# A two-helix minibinder against a Rhodobacterales PIN domain protein

A helical tryptophan, in company with leucines, phenylalanines and several arginines, marked the site on this target, a PIN domain-containing protein from Rhodobacterales. A 72-residue minibinder met it with two helices and an N-terminal loop. All structures were computed, and every change in binding reflects how a model judged the predicted interface, with nothing measured.

Target sequence: MDSGPLVLFVFGTLRLDLVGTGKTQQHTQRMWQKLNDELLEIRKHISLPNVLTEASNHLGSGKQQAVDGAAFALSRYIANLEEIFQPSKNVTQLSEYEKVGLADAAIISCVPRLKKEKVRVFTQDYQLYNRLSQSDVDCVNIMHWLTPNRKYYS

Starting binder: NNVSYPYLLFWYEVGKLILRMLEEGKGSRRERKGRLEILRKVAEILKDSPDPEFQRFYRELKRFIREVERAA

Predicted starting complex, target first:
């Protein structure tokens, strides 16, 4: 998972009633439920230190009353995932780094492995989604789950 | 459900935390309602696990949820 969906997952697990507020203002409880349903069917969870650090900062640094149990819940999720270690000095050599930042560039640096292992990437960033899709990585943009229920595009 | 054991363990450990929060704290009605909703989902996730510890916790969750619903 990219940091955005990971924040939604952890925050919603602890305060589902507050999904749609603060750091989750762009999310819904139905998005949380759909994300959880997808994750329940996944055998192995994979992440990167850069992604986990961003999620940790969003869960703790953005709120004065940090959600009780967020640090614990994140630590328990991390305890059993497989972590890919990419030296940051190698990641910053990617041509995309200056455009997308270190965390997204770290994900892009893993494309050969993501393809080989058929990893599904969850993100909420349309630029990262497009970039990974162009490389034939199985990528889900969770913002696509917010399809408005209108007859015509709004 | 073929939920992976590491992911079941996540929900077991986080579920214990949330249950403790409900037992110890007097949150708002909205806050308690949201946490109870999560505990119902934890129970569903652990329900069919063959692991004795997860089954013991599942039964504890069922009992707690029943008591809360009866008191409401």
């Amino acid at each position: 998972m990219d940091s955005g969906p990971l924040v939604l997952f952890v925050f919603g697990t602890l305060r589902l009633d507050l999904v749609g507020t603060g750091k989750t203002q762009q999310h819904t409880q139905r998005m949380w439920q759909k994300l959880n349903d997808e994750l329940l069917e996944i055998r192995k969870h994979i992440s990167l230190p850069n992604v986990l650090t961003e999620a940790s900062n969003h869960l703790g640094s953005g709120k004065q009353q940090a959600v009780d149990g967020a640090a614990f819940a994140l630590s328990r999720y991390i305890a059993n995932l497989e972590e890919i270690f990419q030296p940051s000095k190698n990641v910053t050599q990617l041509s995309e780094y200056e455009k997308v930042g270190l965390a997204d560039a770290a994900i892009i640096s893993c494309v050969p492995r993501l393809k080989k292992e058929k990893v599904r990437v969850f993100t909420q960033d349309y630029q990262l989604y497009n970039r990974l899709s162009q490389s034939d990585v199985d990528c889900v943009n969770i913002m696509h789950w917010l399809t408005p229920n209108r007859k015509y595009y709004s | 459900n073929n939920v992976s054991y590491p992911y079941l363990l996540f929900w077991y450990e986080v579920g214990k935390l949330i249950l403790r929060m409900l037992e110890e704290g007097k949150g708002s009605r909205r806050e308690r309602k949201g946490r109870l909703e999560i505990l119902r989902k934890v129970a569903e996730i652990l329900k069919d696990s063959p692991d004795p510890e997860f089954q013991r916790f599942y039964r504890e969750l069922k009992r707690f949820i029943r008591e809360v619903e009866r008191a409401a």

Each variant was built on the best design so far, called the baseline. Replacements were always in the binder.

## The first helix and the charged flanks

The first variant was Y7->I/E13->Q/R35->E. In the first helix, Y7 lay against target F9, L39, L40 and H45 and hydrogen-bonded to N36, while E13 touched target F72 and formed a salt bridge with R76. R35, in the second helix, sat near the like charge of target R15. The variant was predicted to bind much more weakly, and the model could not place it reliably. Losing the ring and the salt bridge may have outweighed any relief of repulsion.

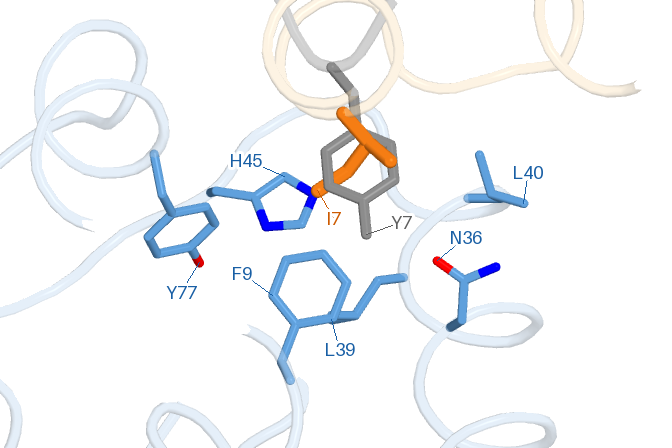
Y7->I beside target F9, N36, L39, L40 and H45, with the old side chain gray, the new one orange and target residues blue. Dashes in these pictures mark polar contacts in a single prediction; a bond that most other predictions lack is treated as absent in the text.

Y7->I/F10->L/V14->I altered one face of the first helix. Alongside Y7, F10 rested on target F9, R76 and Y77, and V14 on target A73. A weaker binder was expected, again with an uncertain placement. The smaller aliphatic groups perhaps could not cover the surface that the rings had.

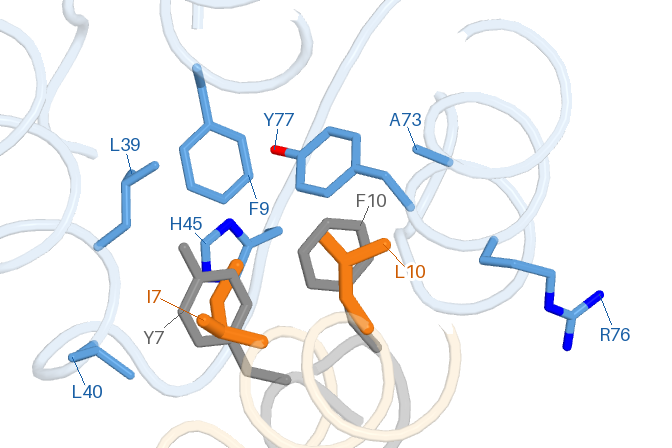
Y7->I and F10->L near target F9, L40, R76 and Y77.

L9->P/R35->W changed a first-helix leucine that only grazed target N80, together with the arginine near target R15. Predicted binding was far weaker, and no dependable complex emerged. Proline lacks the backbone NH that a helix uses and was a plausible cause, although the bulky tryptophan could also have contributed.

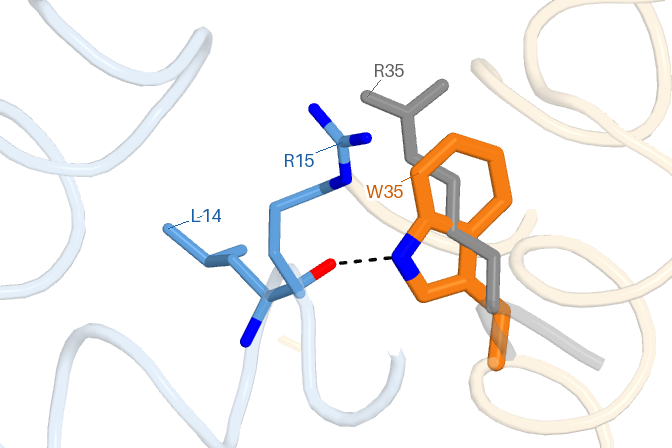
R35->W next to target L14 and R15.

## The N-terminal loop and the rim

In S4->M/K41->A/I45->L, the original loop serine touched target R43. On the second helix, K41 leaned on target W32 and hydrogen-bonded to Q33, and I45 met target L40. This variant was predicted to bind more weakly. With no trustworthy model of the complex, the loss could not be traced to one replacement.

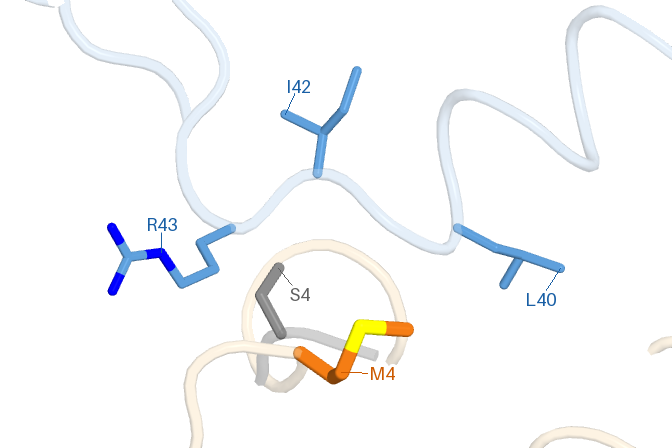
S4->M beside target L40, I42 and R43.

L17->A/E31->D shortened a first-helix leucine lying on target G69 and F72 and a second-helix glutamate lying along target R15. It was expected to be a weaker binder, and its position was unresolved. Both side chains may have become too short to reach their partners.

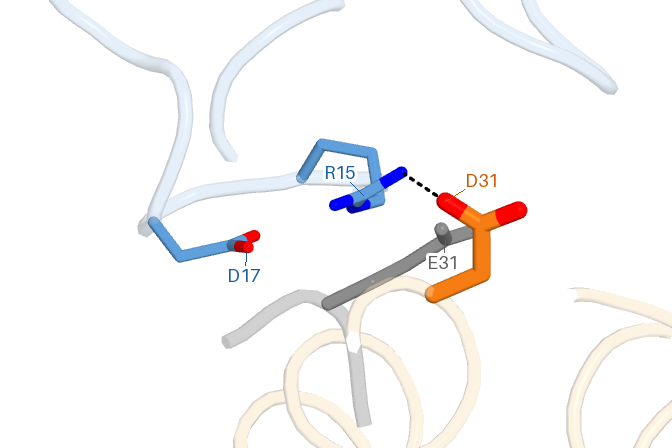
E31->D near target R15 and D17.

Next came L9->A/F10->E, at the leucine skimming target N80 and the ring against target F9, R76 and Y77. The prediction was for weaker binding, in a different orientation. A9 had no lasting contact, while E10 touched target R76 and hydrogen-bonded to N80. A carboxylate was probably a poor substitute for a ring among the target's aromatics.

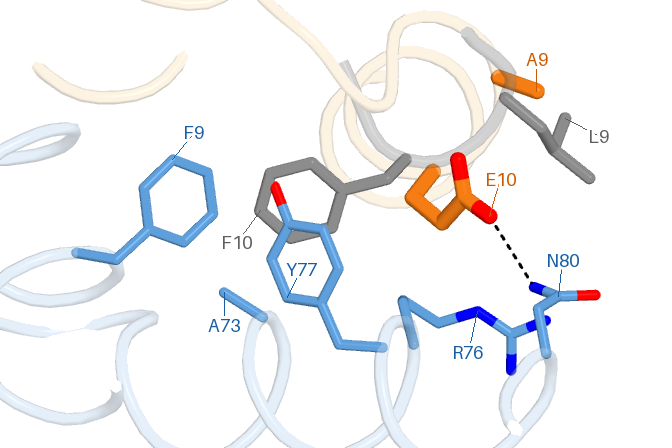
F10->E and L9->A with target F9, R76, Y77 and N80.

P6->I replaced a proline, early in the first helix, that touched target N80. The variant was predicted to bind more weakly. I6 still met N80, but binder R30 lost its packing on target D17, and binder I38 left target W32. These distant losses suggested a small shift of the whole binder.

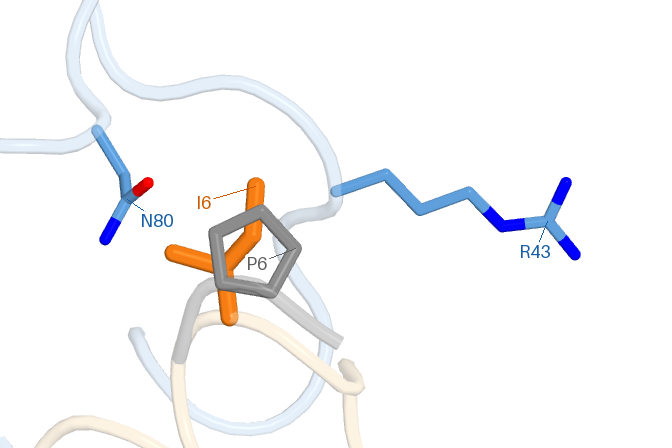
P6->I near target R43 and N80.

## Around target W32 and F9

K41->F exchanged the lysine that contacted target W32 and Q33 for an aromatic ring. It was predicted to bind more tightly and became the baseline. F41 settled on target N36 and L40, where a nonpolar ring plausibly buried more surface than a flexible, charged chain. The gain came even though binder W11 left target W32, I38 left target L16, and R30 lost its hydrogen bond to the target D17 backbone.

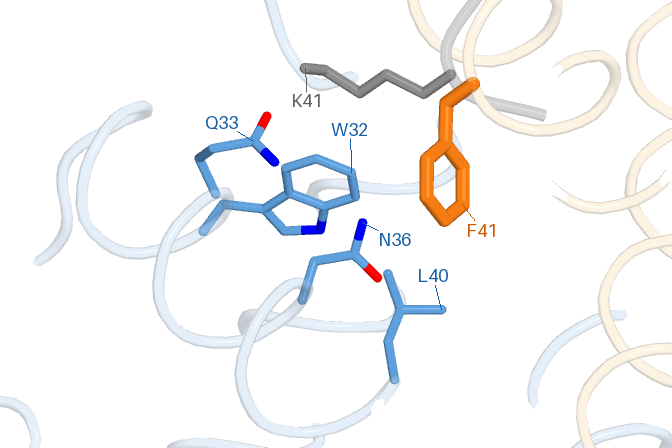
K41->F among target W32, Q33, N36 and L40.

Y7->F/F10->L removed the hydroxyl from the tyrosine against target F9, L39, L40 and H45, and the ring from the residue against target F9, R76 and Y77. A much weaker binder was expected, and no reliable arrangement was found. Every variant altering Y7 or F10 had lost ground, though neither position was changed alone.

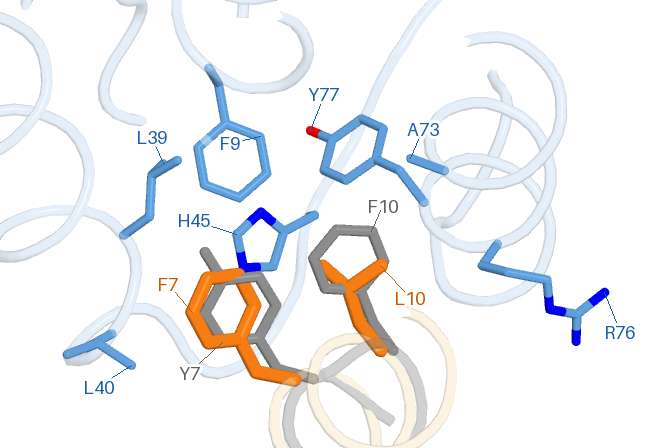
Y7->F and F10->L facing target F9, L39, H45 and Y77.

V3->P/P6->I/I38->Q involved the loop valine on target L40, the proline on target N80, and a second-helix isoleucine on target T13 and W32. The variant was predicted to bind far more tightly, and all three replacements entered the baseline. P3 stayed on L40, I6 met target R43 and H45, and Q38 hydrogen-bonded to the backbone of target G12 and T13. Binder S4 gained hydrogen bonds to the backbone of target L40 and I42. Y7 regained its bond to target N36, while leaving F9 and H45.

Glutamine can satisfy backbone groups as isoleucine cannot, and proline may have stiffened the loop, but no replacement could be credited separately. P6->I alone had been unfavorable earlier, so its effect may have depended on its surroundings.

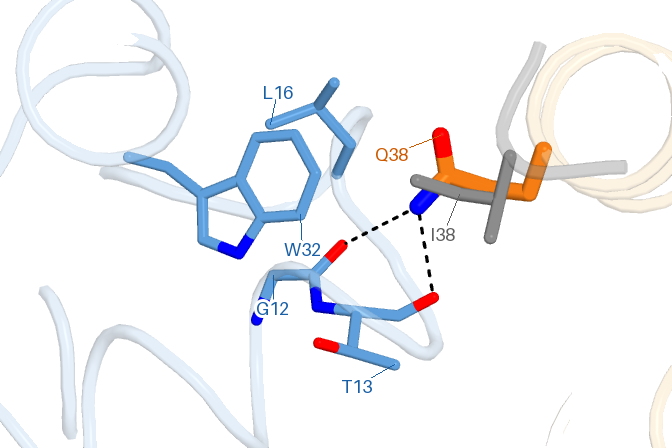
I38->Q with target G12, T13, L16 and W32.

## Along the loop and the first helix

N1->S/L17->M changed the terminal asparagine on target L40 and the leucine on target F72. Predicted binding was essentially unchanged, and the baseline was retained. S1 kept the L40 contact, M17 reached target G69 as well as F72, and binder I18 picked up target L14. Methionine seemed an adequate stand-in for leucine here.

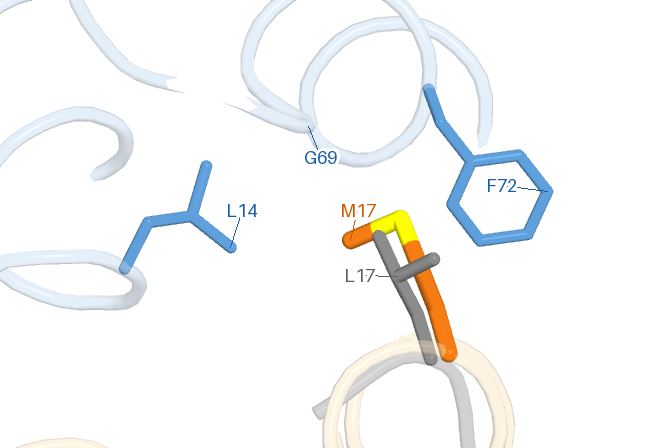
L17->M near target L14, G69 and F72.

L9->H acted on the leucine that scarcely reached target N80. The variant was expected to be a far weaker binder. H9 was just as marginal, but binder I6 moved from target R43 and H45 to N80, and V14 lost target R76. The contacts at position 9 did not explain the loss. Since the proline and alanine variants had also suffered, leucine may have supported the binder's own helix or fold.

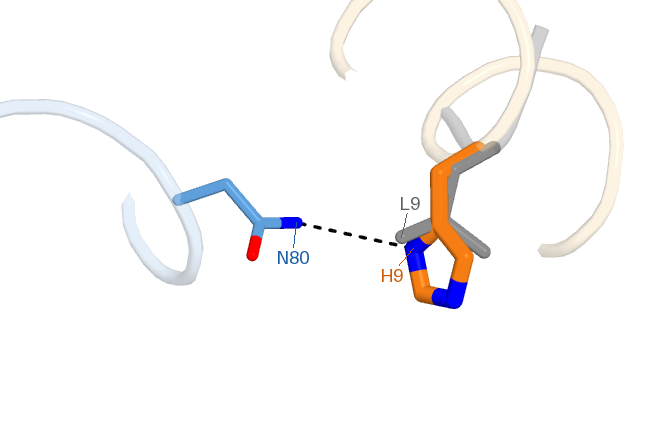
L9->H beside target N80.

S4->F/E31->N replaced the serine that bonded to the backbone of target L40 and I42 and touched R43. It also replaced the glutamate, which by then formed a salt bridge with target R15 and lay near the like charge of D68. Binding was predicted to be much weaker. F4 merely rested on L40, and N31 hydrogen-bonded to R15 without a charge. Binder P3 and I6 also changed partners, suggesting that the large ring had dislodged the loop.

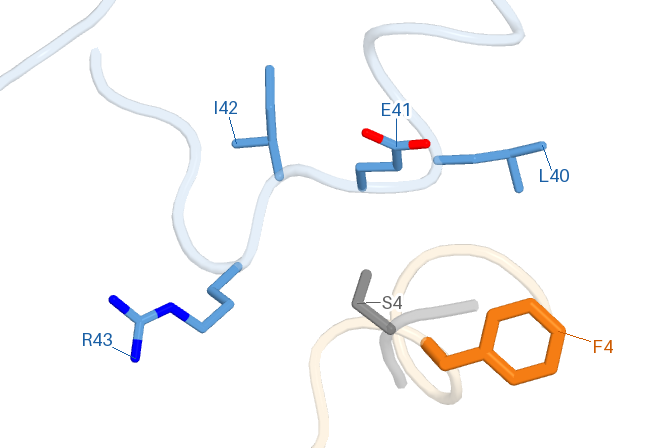
S4->F against target L40, E41, I42 and R43.

V14->I/L17->M enlarged the valine on target A73 and R76 and exchanged the leucine on target F72. This variant was predicted to bind far more weakly. I14 touched target T13, F72 and A73, and M17 again met G69 and F72. Because M17 had been tolerated on the same baseline, suspicion fell on I14, whose extra carbon may have crowded a snug spot.

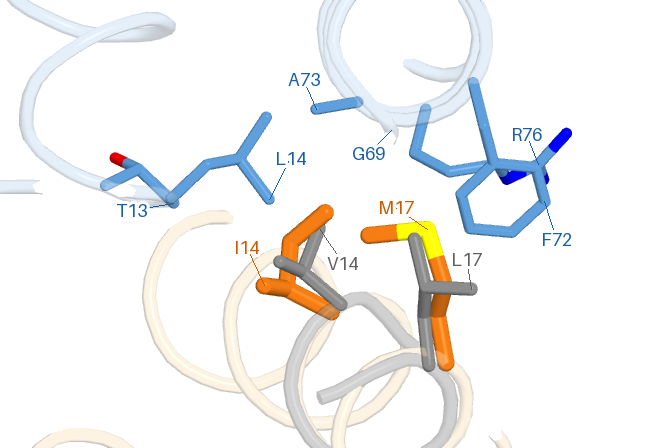
V14->I and L17->M among target T13, F72, A73 and R76.

## Beside target T13

W11->M/E44->R paired a first-helix tryptophan, then on target T13 and W32, with a second-helix glutamate that had no persistent partner. The result was expected to be a stronger binder and became the baseline. M11 lay on target F9 and T13, while R44 also made no lasting contact. Binder S4, V14 and L17 gained target E41, L14 and G69 respectively, although Y7 left target L39 and V14 left R76. The slimmer methionine may have let the helix seat better, but an effect of the charge reversal could not be excluded.

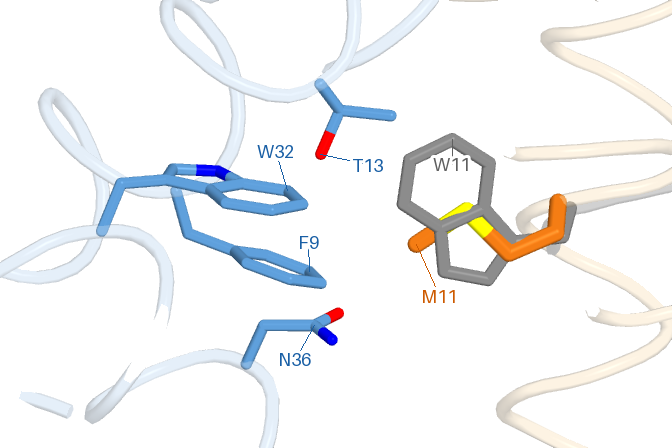
W11->M near target F9, T13, W32 and N36.

M11->R put a charge in place of the methionine on target F9 and T13. It was predicted to bind more weakly. R11 kept only T13, binder Q38 lost its bond to the T13 backbone, and binder R35 lost a salt bridge with target D68. A guanidinium group probably suited this largely nonpolar spot poorly.

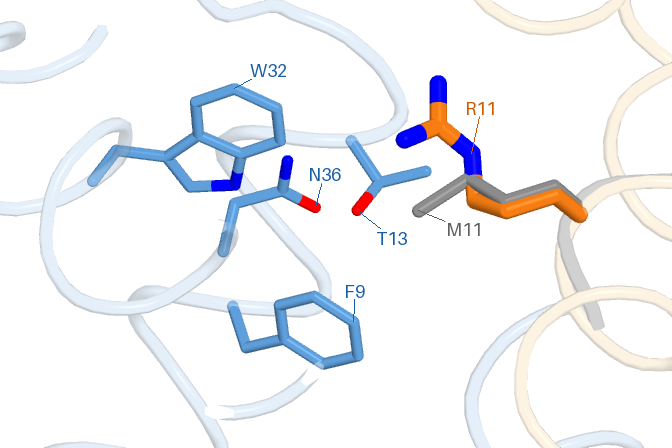
M11->R near target F9, T13, W32 and N36.

## The whole interface

The best design carried V3->P/P6->I/W11->M/I38->Q/K41->F/E44->R. It was predicted to bind far more tightly than the starting binder, with a confidently modelled interface in which F41 now rested on target W32.

Final binder: NNPSYIYLLFMYEVGKLILRMLEEGKGSRRERKGRLEQLRFVARILKDSPDPEFQRFYRELKRFIREVERAA

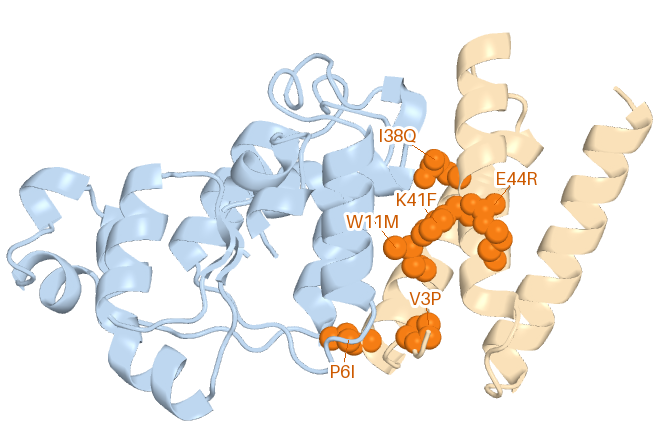
The final complex, with the target pale blue, the binder pale orange and side chains that differ from the start as orange spheres.

The predictions favored a mostly nonpolar first helix: Y7 against target N36 and L40, F10 among target F9, R76 and Y77, methionine at 11, a compact valine over target A73 at 14, and leucine or methionine against target F72 at 17. On the second helix they favored phenylalanine at 41. Around this core, the preferred designs had S4 and Q38 bonding to target backbone, P3 and I6 near target L40 and R43, and glutamates at 13 and 31 facing target R76 and R15. Several of these preferences rested on combined replacements.

The predictions argued against losing the tyrosine at 7 or the ring at 10, placing a charge at 10 or 11, adding bulk at 4 or 14, and replacing L9, however little it touched the target.